Nanobody design against a DUF1902 domain-containing protein

The target was a DUF1902 domain-containing protein from Candidatus Zambryskibacteria.

Target sequence: MKNIIHFSVSKEGKFYIASAINFAIITQARTLDDLAKNIQEAVEVHFHGENIKELGFSPKPSILANIELPAHV

Starting nanobody, numbered sequentially along the chain: QVQLQESGGGLVMTGGSLRLSCAVSGRISDILAMAWFRQAPGKEREFVSGMGLGNGITYSADSVKDRFTISRDKTKNTVYLQMNSLKPEDTAVYYCAAIPFGTVVVLSRPSPDNYWGQGTQVTVSS

Predicted structure:
């Protein structure tokens, strides 16, 4: 049973871009707070009307987002 | 502010290949991602394949993931859909879509905020 939906996050210009792993979900926001809200909404829209258990997920999966930031060393 | 023009559709035998092109013009810097959708008669428009323009990550529907490949030529501002091992169930009008920045959009679902091309017919015969 899958409990986690994974996203990769990067900053591209003025936007944070979140791309799901293994699902066609891409969203964006100017701040990380708004990005978190947009990720949750995008997941809800993507799975709307689906039996998420038949897709191998628990009833309320968590979202894990990895954020790649440049290091200016 | 973005215009899309599909080309490359046509009639092909089962097992054949086609490459669809989507020429993108206008304010391409405003575009987050590109996708291909298709619509068979009497059915809803469904996601085929898509890619993020900045990171290059690609996605494909399960029904096509081993046969279709999305790609981009940045120098020509053109997105392609390479379709191999075509089957009769792939028969549809194929649409190119551009997903702009500043929207909360699931790539795999049609949205009124997307820019859409006029479509190109793909017909796969036995």
């Amino acid at each position: 049973m899958k409990n986690i939906i994974h996203f990769s996050v990067s900053k591209e210009g003025k936007f944070y871009i979140a791309s799901a792993i293994n699902f066609a979900i891409i969203t964006q926001a100017r701040t990380l707070d708004d990005l978190a809200k947009n990720i949750q909404e995008a997941v809800e829209v993507h799975f709307h009307g689906e039996n998420i258990k038949e897709l191998g997920f628990s009833p309320k999966p968590s979202i894990l987002a990895n954020i790649e930031l440049p290091a200016h060393v | 502010q973005v215009q899309l023009q599909e080309s490359g559709g046509g009639l092909v035998m089962t097992g054949g290949s086609l490459r669809l092109s989507c020429a993108v013009s206008g304010r391409i810097s405003d575009i987050l991602a590109m996708a291909w959708f298709r619509q068979a008669p009497g059915k809803e428009r469904e996601f085929v394949s898509g890619m993020g323009l900045g990171n290059g990550i690609t996605y494909s529907a399960d029904s096509v993931k081993d046969r279709f490949t999305i790609s981009r030529d940045k120098t020509k501002n053109t997105v392609y859909l390479q379709m191999n091992s075509l089957k009769p169930e792939d028969t549809a009008v194929y649409y190119c879509a551009a997903i702009p920045f500043g929207t909360v959009v699931v790539l795999s679902r049609p949205s009124p905020d997307n820019y859409w091309g006029q479509g190109t017919q793909v017909t796969v015969s036995s």

All structures and binding effects here were computed rather than measured, and they may be mistaken.

Variant 1. With L32Q/Y59E engineered into the starting binder, the target was predicted to find it a far looser partner. In CDR1, L32 had rested against target I17 and I26. In CDR2, Y59 had hydrogen-bonded to the backbone of target A20 and lain across F23, A24 and I26. The variant could not be placed reliably on the target. Polar side chains probably suited this hydrophobic surface poorly, although neither change could be blamed separately.

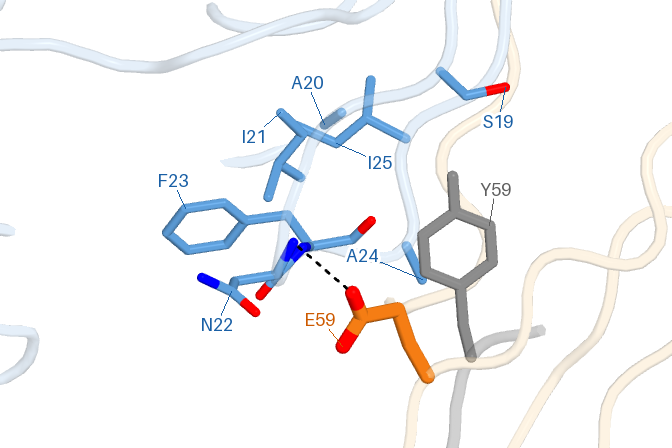
Y59E beside target residues S19 to I25, with the old side chain in gray, the new one in orange and the target's residues in blue. Throughout, dashed lines are the polar contacts of just the one model drawn; the discussion ignores those that don't recur across predictions.

Variant 2. In silico, L32T left affinity about the same. The shorter threonine only grazed target E12, I17 and Q28, giving up leucine's packing against I17 and I26. Meanwhile the backbone of binder P100 gained a hydrogen bond to target Q28, and binder S108 met target A24. These gains may have offset the loss, or the leucine may have contributed little.

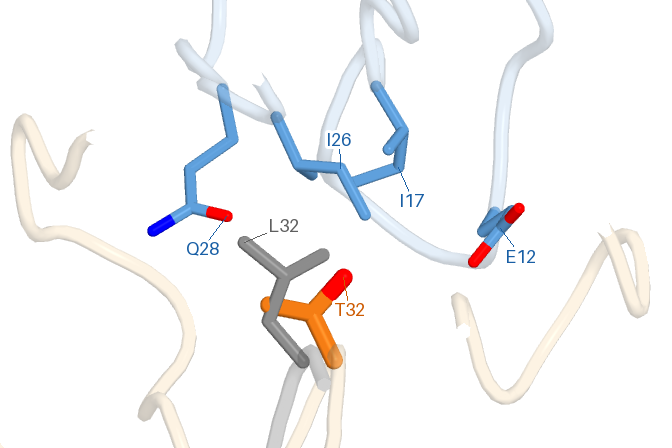
L32T with target E12, I17, I26 and Q28.

Variant 3. Binding was modelled for G52T, which neither helped nor hurt appreciably. This CDR2 glycine had hardly reached target I26, whereas threonine settled against it. However, binder N55 lost its hydrogen bond to target S19, so the added packing may have been paid for nearby.

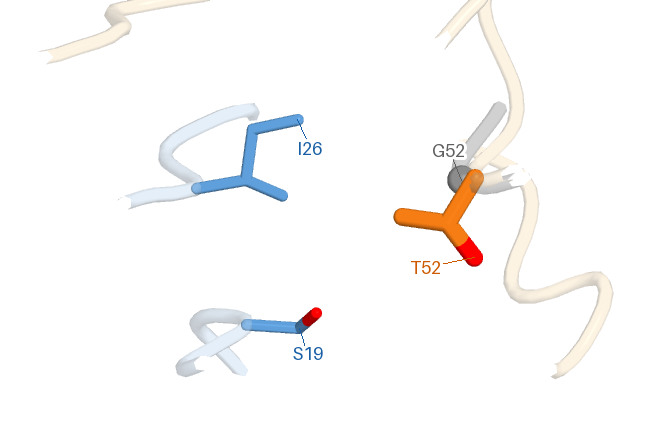
G52T with target S19 and I26.

Variant 4. Given L107D, the binder was predicted to be an essentially unchanged partner. In CDR3, L107 had formed a backbone-to-backbone hydrogen bond with target A24 and leaned on A24 and I26. Aspartate instead touched and hydrogen-bonded to target H46, a plausible partner for a carboxylate. Binder L32, A33 and I57 picked up target Q28, I26 and S19, respectively, while binder Y59 lost its bond to A20 and binder V106 left A42 and V45. The interface seemed to have rearranged without a net benefit.

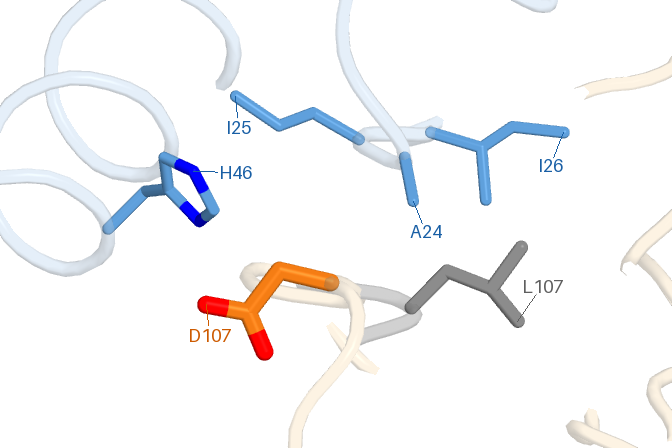
L107D with target A24, I25, I26 and H46.

Variant 5. In silico, G102S/V106I made little difference to affinity. In CDR3, G102 had only brushed target Q28, and serine bonded to it through the backbone. V106 had sat against target A42, V45 and H46, while the larger isoleucine met I25 and H46. Binder T103 switched its backbone bond from target Q28 to T27, binder V104 lost target N38, and binder S108 lost its bond to H46. The loop apparently accommodated the extra bulk by trading contacts.

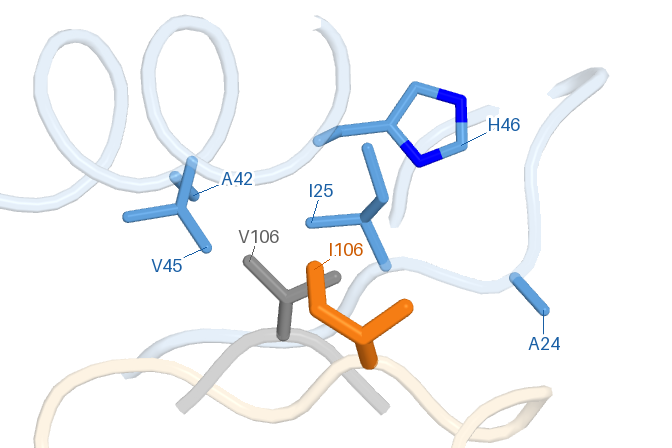
V106I with target A24, I25, A42, V45 and H46.

Variant 6. Binding was computed for L32M, which had no clear effect. Flexible methionine preserved leucine's contacts with target I17 and I26 and also reached Q28. Together with the threonine result, this suggested that position 32 tolerated some variation in size and shape.

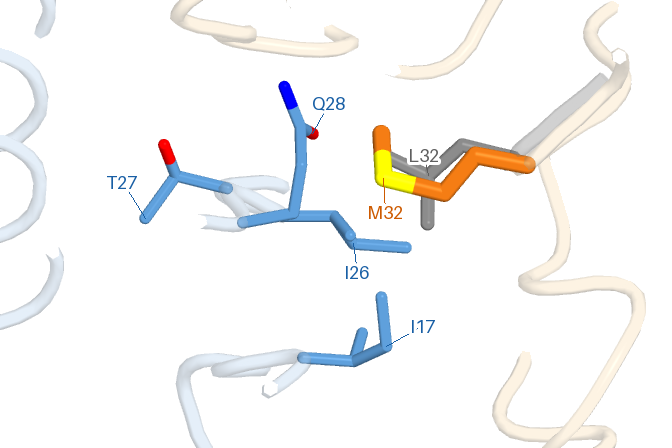
L32M with target I17, I26, T27 and Q28.

Variant 7. With V104P built in, the target was expected to hold the binder about as tightly as before. This CDR3 valine had lain against N38 and E41 on a target helix, and proline kept only N38. Proline restricts the backbone, which might have compensated, or the contact with E41 might have mattered little.

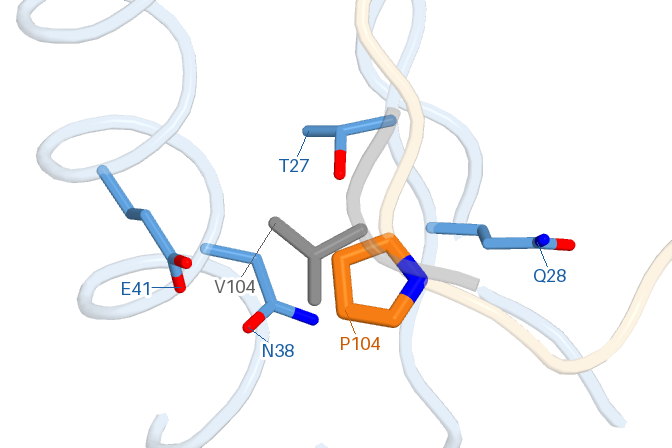
V104P with target T27, Q28, N38 and E41.

Variant 8. In silico, G54F/R109F did not noticeably alter affinity. In CDR2, G54 had scarcely touched target E12, whereas phenylalanine lay against E12 and I17. In CDR3, R109 had hydrogen-bonded to the backbone of target V45 and H46. Phenylalanine's ring could not make those bonds and found no lasting contact. A gain and a loss might have cancelled, or both might have been small.

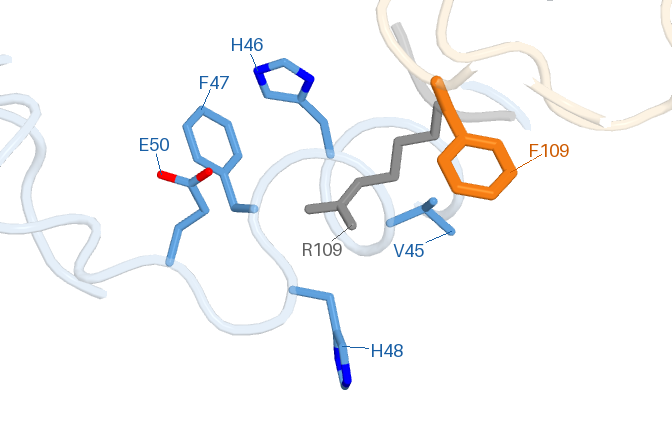
R109F with target V45, H46, F47, H48 and E50.

Variant 9. Binding was modelled for T103S/L107V, which proved roughly neutral. Serine retained T103's backbone hydrogen bond to target Q28. Valine retained L107's backbone bond to target A24 and its packing against A24 and I26. Because these bonds used the main chain, they probably depended little on the carbon trimmed from each side chain.

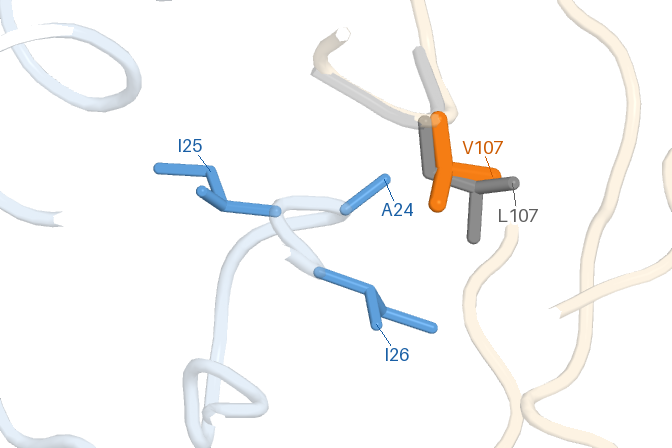
L107V with target A24, I25 and I26.

Variant 10. Carrying Y59R/F101L, the binder was predicted to be a looser partner. Y59 had covered the target's F23 and A24 loop, and F101 in CDR3 had rested on target F15 and I17. No dependable bound arrangement emerged, so the new contacts were unknown. Position 59 had again received a charge in a variant that fared worse, which cast suspicion on losing the tyrosine without clearing F101L. The starting design remained the running best.

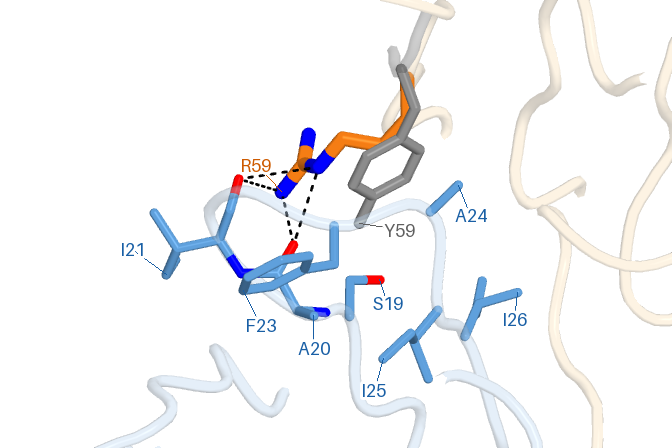
Y59R with target S19, A20, I21 and F23 to I26.

Variant 11. In silico, V106A raised affinity. Alanine gave up valine's contact with target A42 but stayed against V45 and H46. Elsewhere, binder L32 reached target T27, the backbone of binder G102 bonded to target Q28, and binder R109 formed a salt bridge with target E50. Enlarging position 106 had brought no benefit in variant 5, and a smaller side chain perhaps let CDR3 sit more comfortably beside the helix. This became the running best.

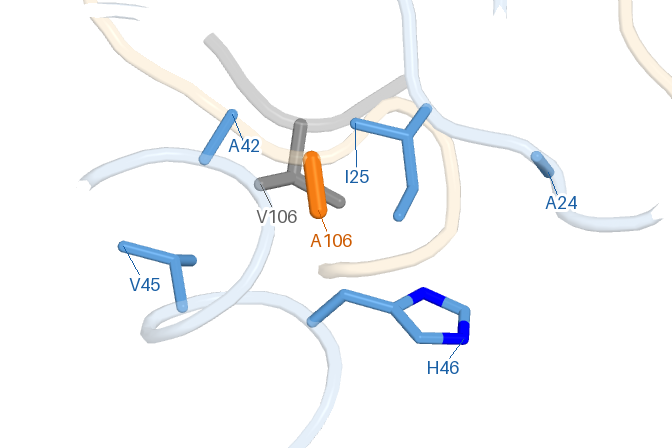
V106A with target A24, I25, A42, V45 and H46.

Variant 12. Binding was computed for G54F on top of V106A, and the change neither helped nor hurt appreciably. As in variant 8, the ring replaced glycine's glancing contact with target E12 by packing against E12 and I17. This time binder R109 was intact, so the extra packing alone appeared insufficient in this background. The change was not kept.

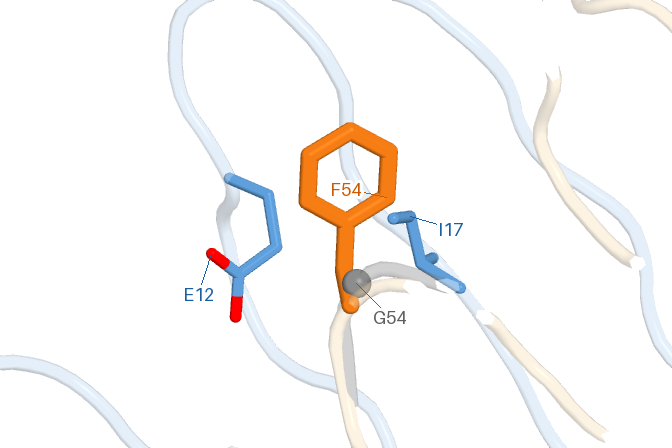
G54F with target E12 and I17.

Variant 13. With F101L/L107Y added to the running best, the target was predicted to find it a tighter partner. Leucine 101 kept phenylalanine's contacts with target F15 and Q28 but released I17. Tyrosine 107 still lay against target A24 and I26, without leucine's backbone bond to A24. Binder I57 gained target S19, binder Y59 bonded to the backbone of target I25, and the backbone of binder V104 bonded to target T27. Binder L32, Y59 and A106 lost packing against target T27, I26 and V45, respectively. The new hydrogen bonds may have outweighed the losses, but neither change could be credited alone. Both joined V106A in the running best.

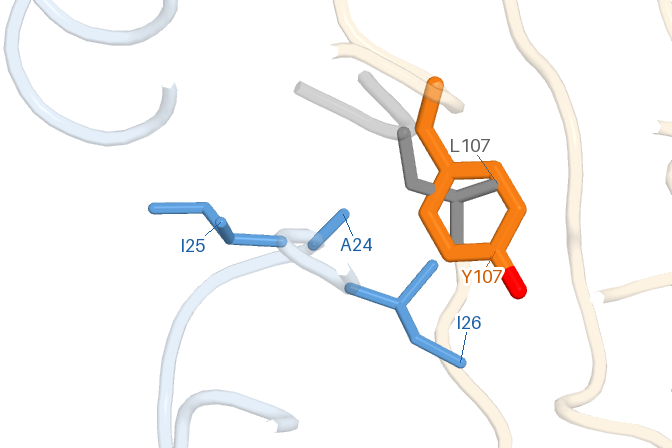
L107Y with target A24, I25 and I26.

Variant 14. In silico, Y59N/Y107Q lowered affinity sharply. Y59 had bonded to the backbone of target A20 and I25 and covered A20, F23, A24 and I25. Asparagine bonded to the backbone of A20, N22 and F23 and touched N22, F23 and A24, but lost I25. Glutamine 107 kept tyrosine's packing against target A24 and I26 and restored the backbone bond to A24. Binder L32 and A106 regained some packing, but binder G102 and V104 lost their bonds to target Q28 and T27, and binder V105 left target V45. Small polar groups seemed a poor substitute for the aromatic rings, although the individual effects were not separated.

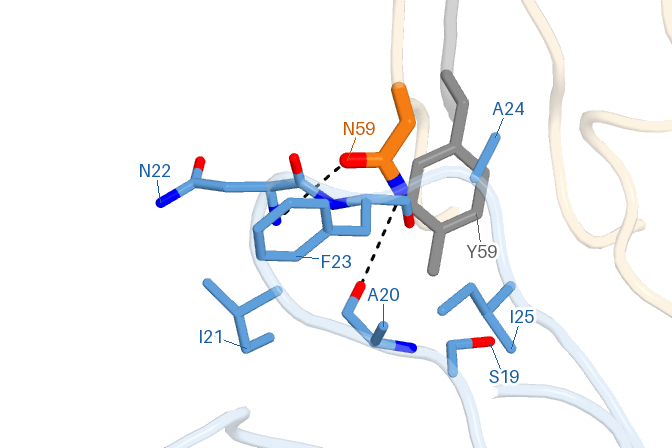
Y59N with target residues S19 to I25.

Variant 15. Binding was modelled for A33G/V105I, which hurt it severely. In the running best, A33 in CDR1 had only skimmed target I26, and V105 in CDR3 had rested on target V45. The variant had no reliable placement, and those modest contacts did not explain so large a drop. Glycine might have loosened CDR1, or isoleucine might have crowded the target helix.

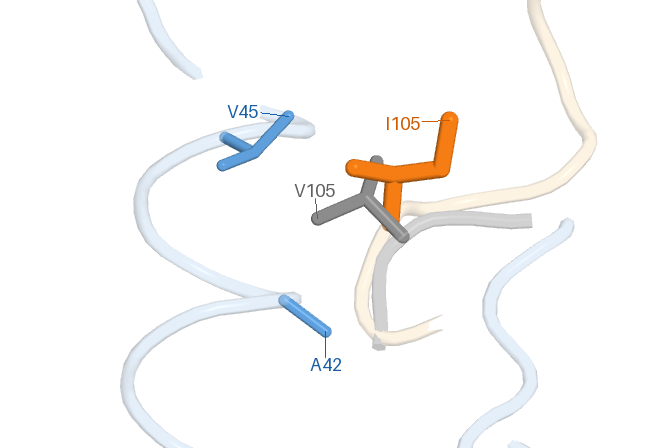
V105I with target A42 and V45.

Variant 16. With G102L engineered in, the binder was expected to be an essentially unchanged partner. Leucine preserved glycine's backbone bond to target Q28 and added a hydrophobic contact with F15, while binder S108 came against target H46. As with serine earlier, there appeared to be room for a side chain here but little reward. The running best kept its glycine.

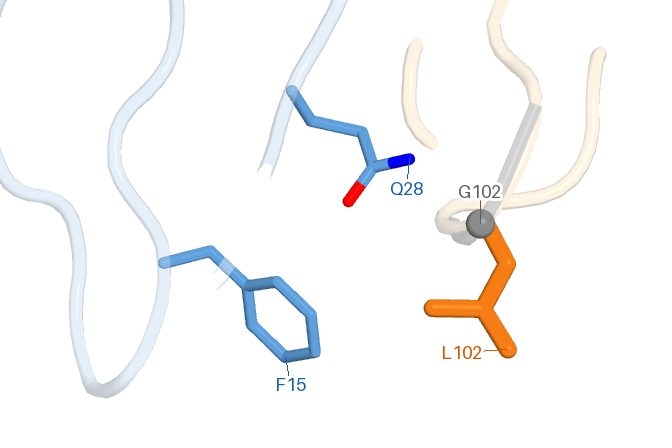
G102L with target F15 and Q28.

Variant 17. In silico, G54F raised affinity when added to the running best, which now carried F101L/V106A/L107Y. Once more the ring lay against target E12 and I17, where glycine had only grazed E12. Binder S108 also gained packing against target V45 and H46. Because F101L had released I17, the ring may have covered a newly available hydrophobic surface, which would fit its lack of effect while F101 was present. The change was kept.

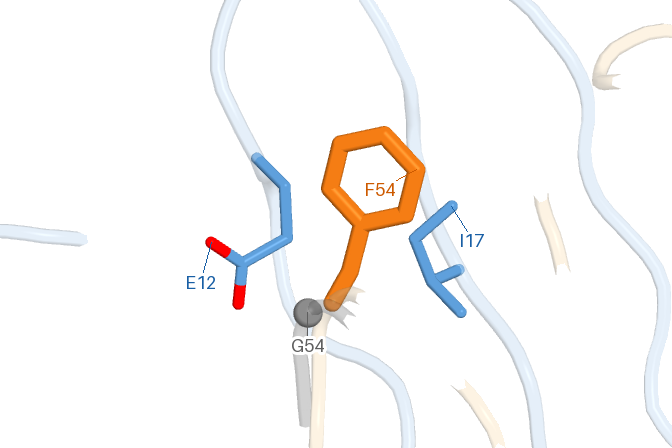
G54F with target E12 and I17.

The best design overall was variant 17, carrying G54F/F101L/V106A/L107Y. It was predicted to bind far better than the start, with a confidently modelled interface.

Final sequence: QVQLQESGGGLVMTGGSLRLSCAVSGRISDILAMAWFRQAPGKEREFVSGMGLFNGITYSADSVKDRFTISRDKTKNTVYLQMNSLKPEDTAVYYCAAIPLGTVVAYSRPSPDNYWGQGTQVTVSS

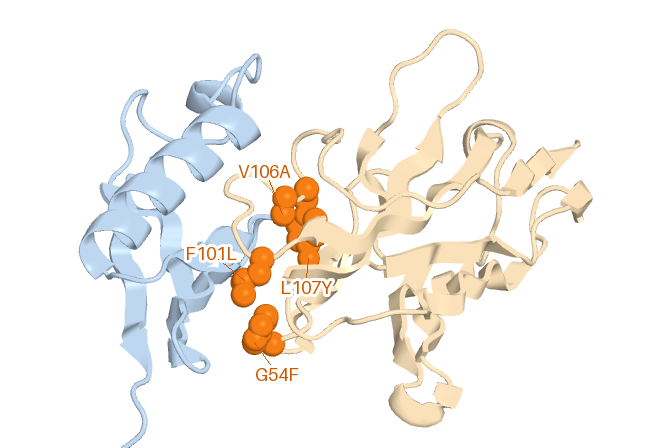
The whole final complex, with the target in pale blue, the binder in pale orange and the side chains that differ from the start as orange spheres.

Taken together, the predictions favored hydrophobic coverage of the target's strands and its F23 to I25 loop, supported by backbone hydrogen bonds. Tyrosine looked best at binder position 59, where its ring covered that loop and it bonded to the backbone of target A20 and I25. Binder F47 and Y107 also met target A24, and binder L32 and Y107 covered target I26, though positions 32 and 107 accepted several alternatives. Phenylalanine at binder position 54, against target E12 and I17, was favored only alongside L101 and Y107, with L101 resting on target F15 and Q28.

In CDR3, the modelled interface relied on the backbone of binder residues 102 to 104 bonding to target T27 and Q28. Beside the target's helical N38, E41, V45 and H46, the predictions favored compact side chains: valine at binder 104 and 105, alanine at 106, and serine at 108 to bond with H46. They argued against charged or small polar replacements for binder Y59 and against A33G/V105I, with the caution that all of these came as paired changes. An added contact alone was seldom enough to improve predicted binding.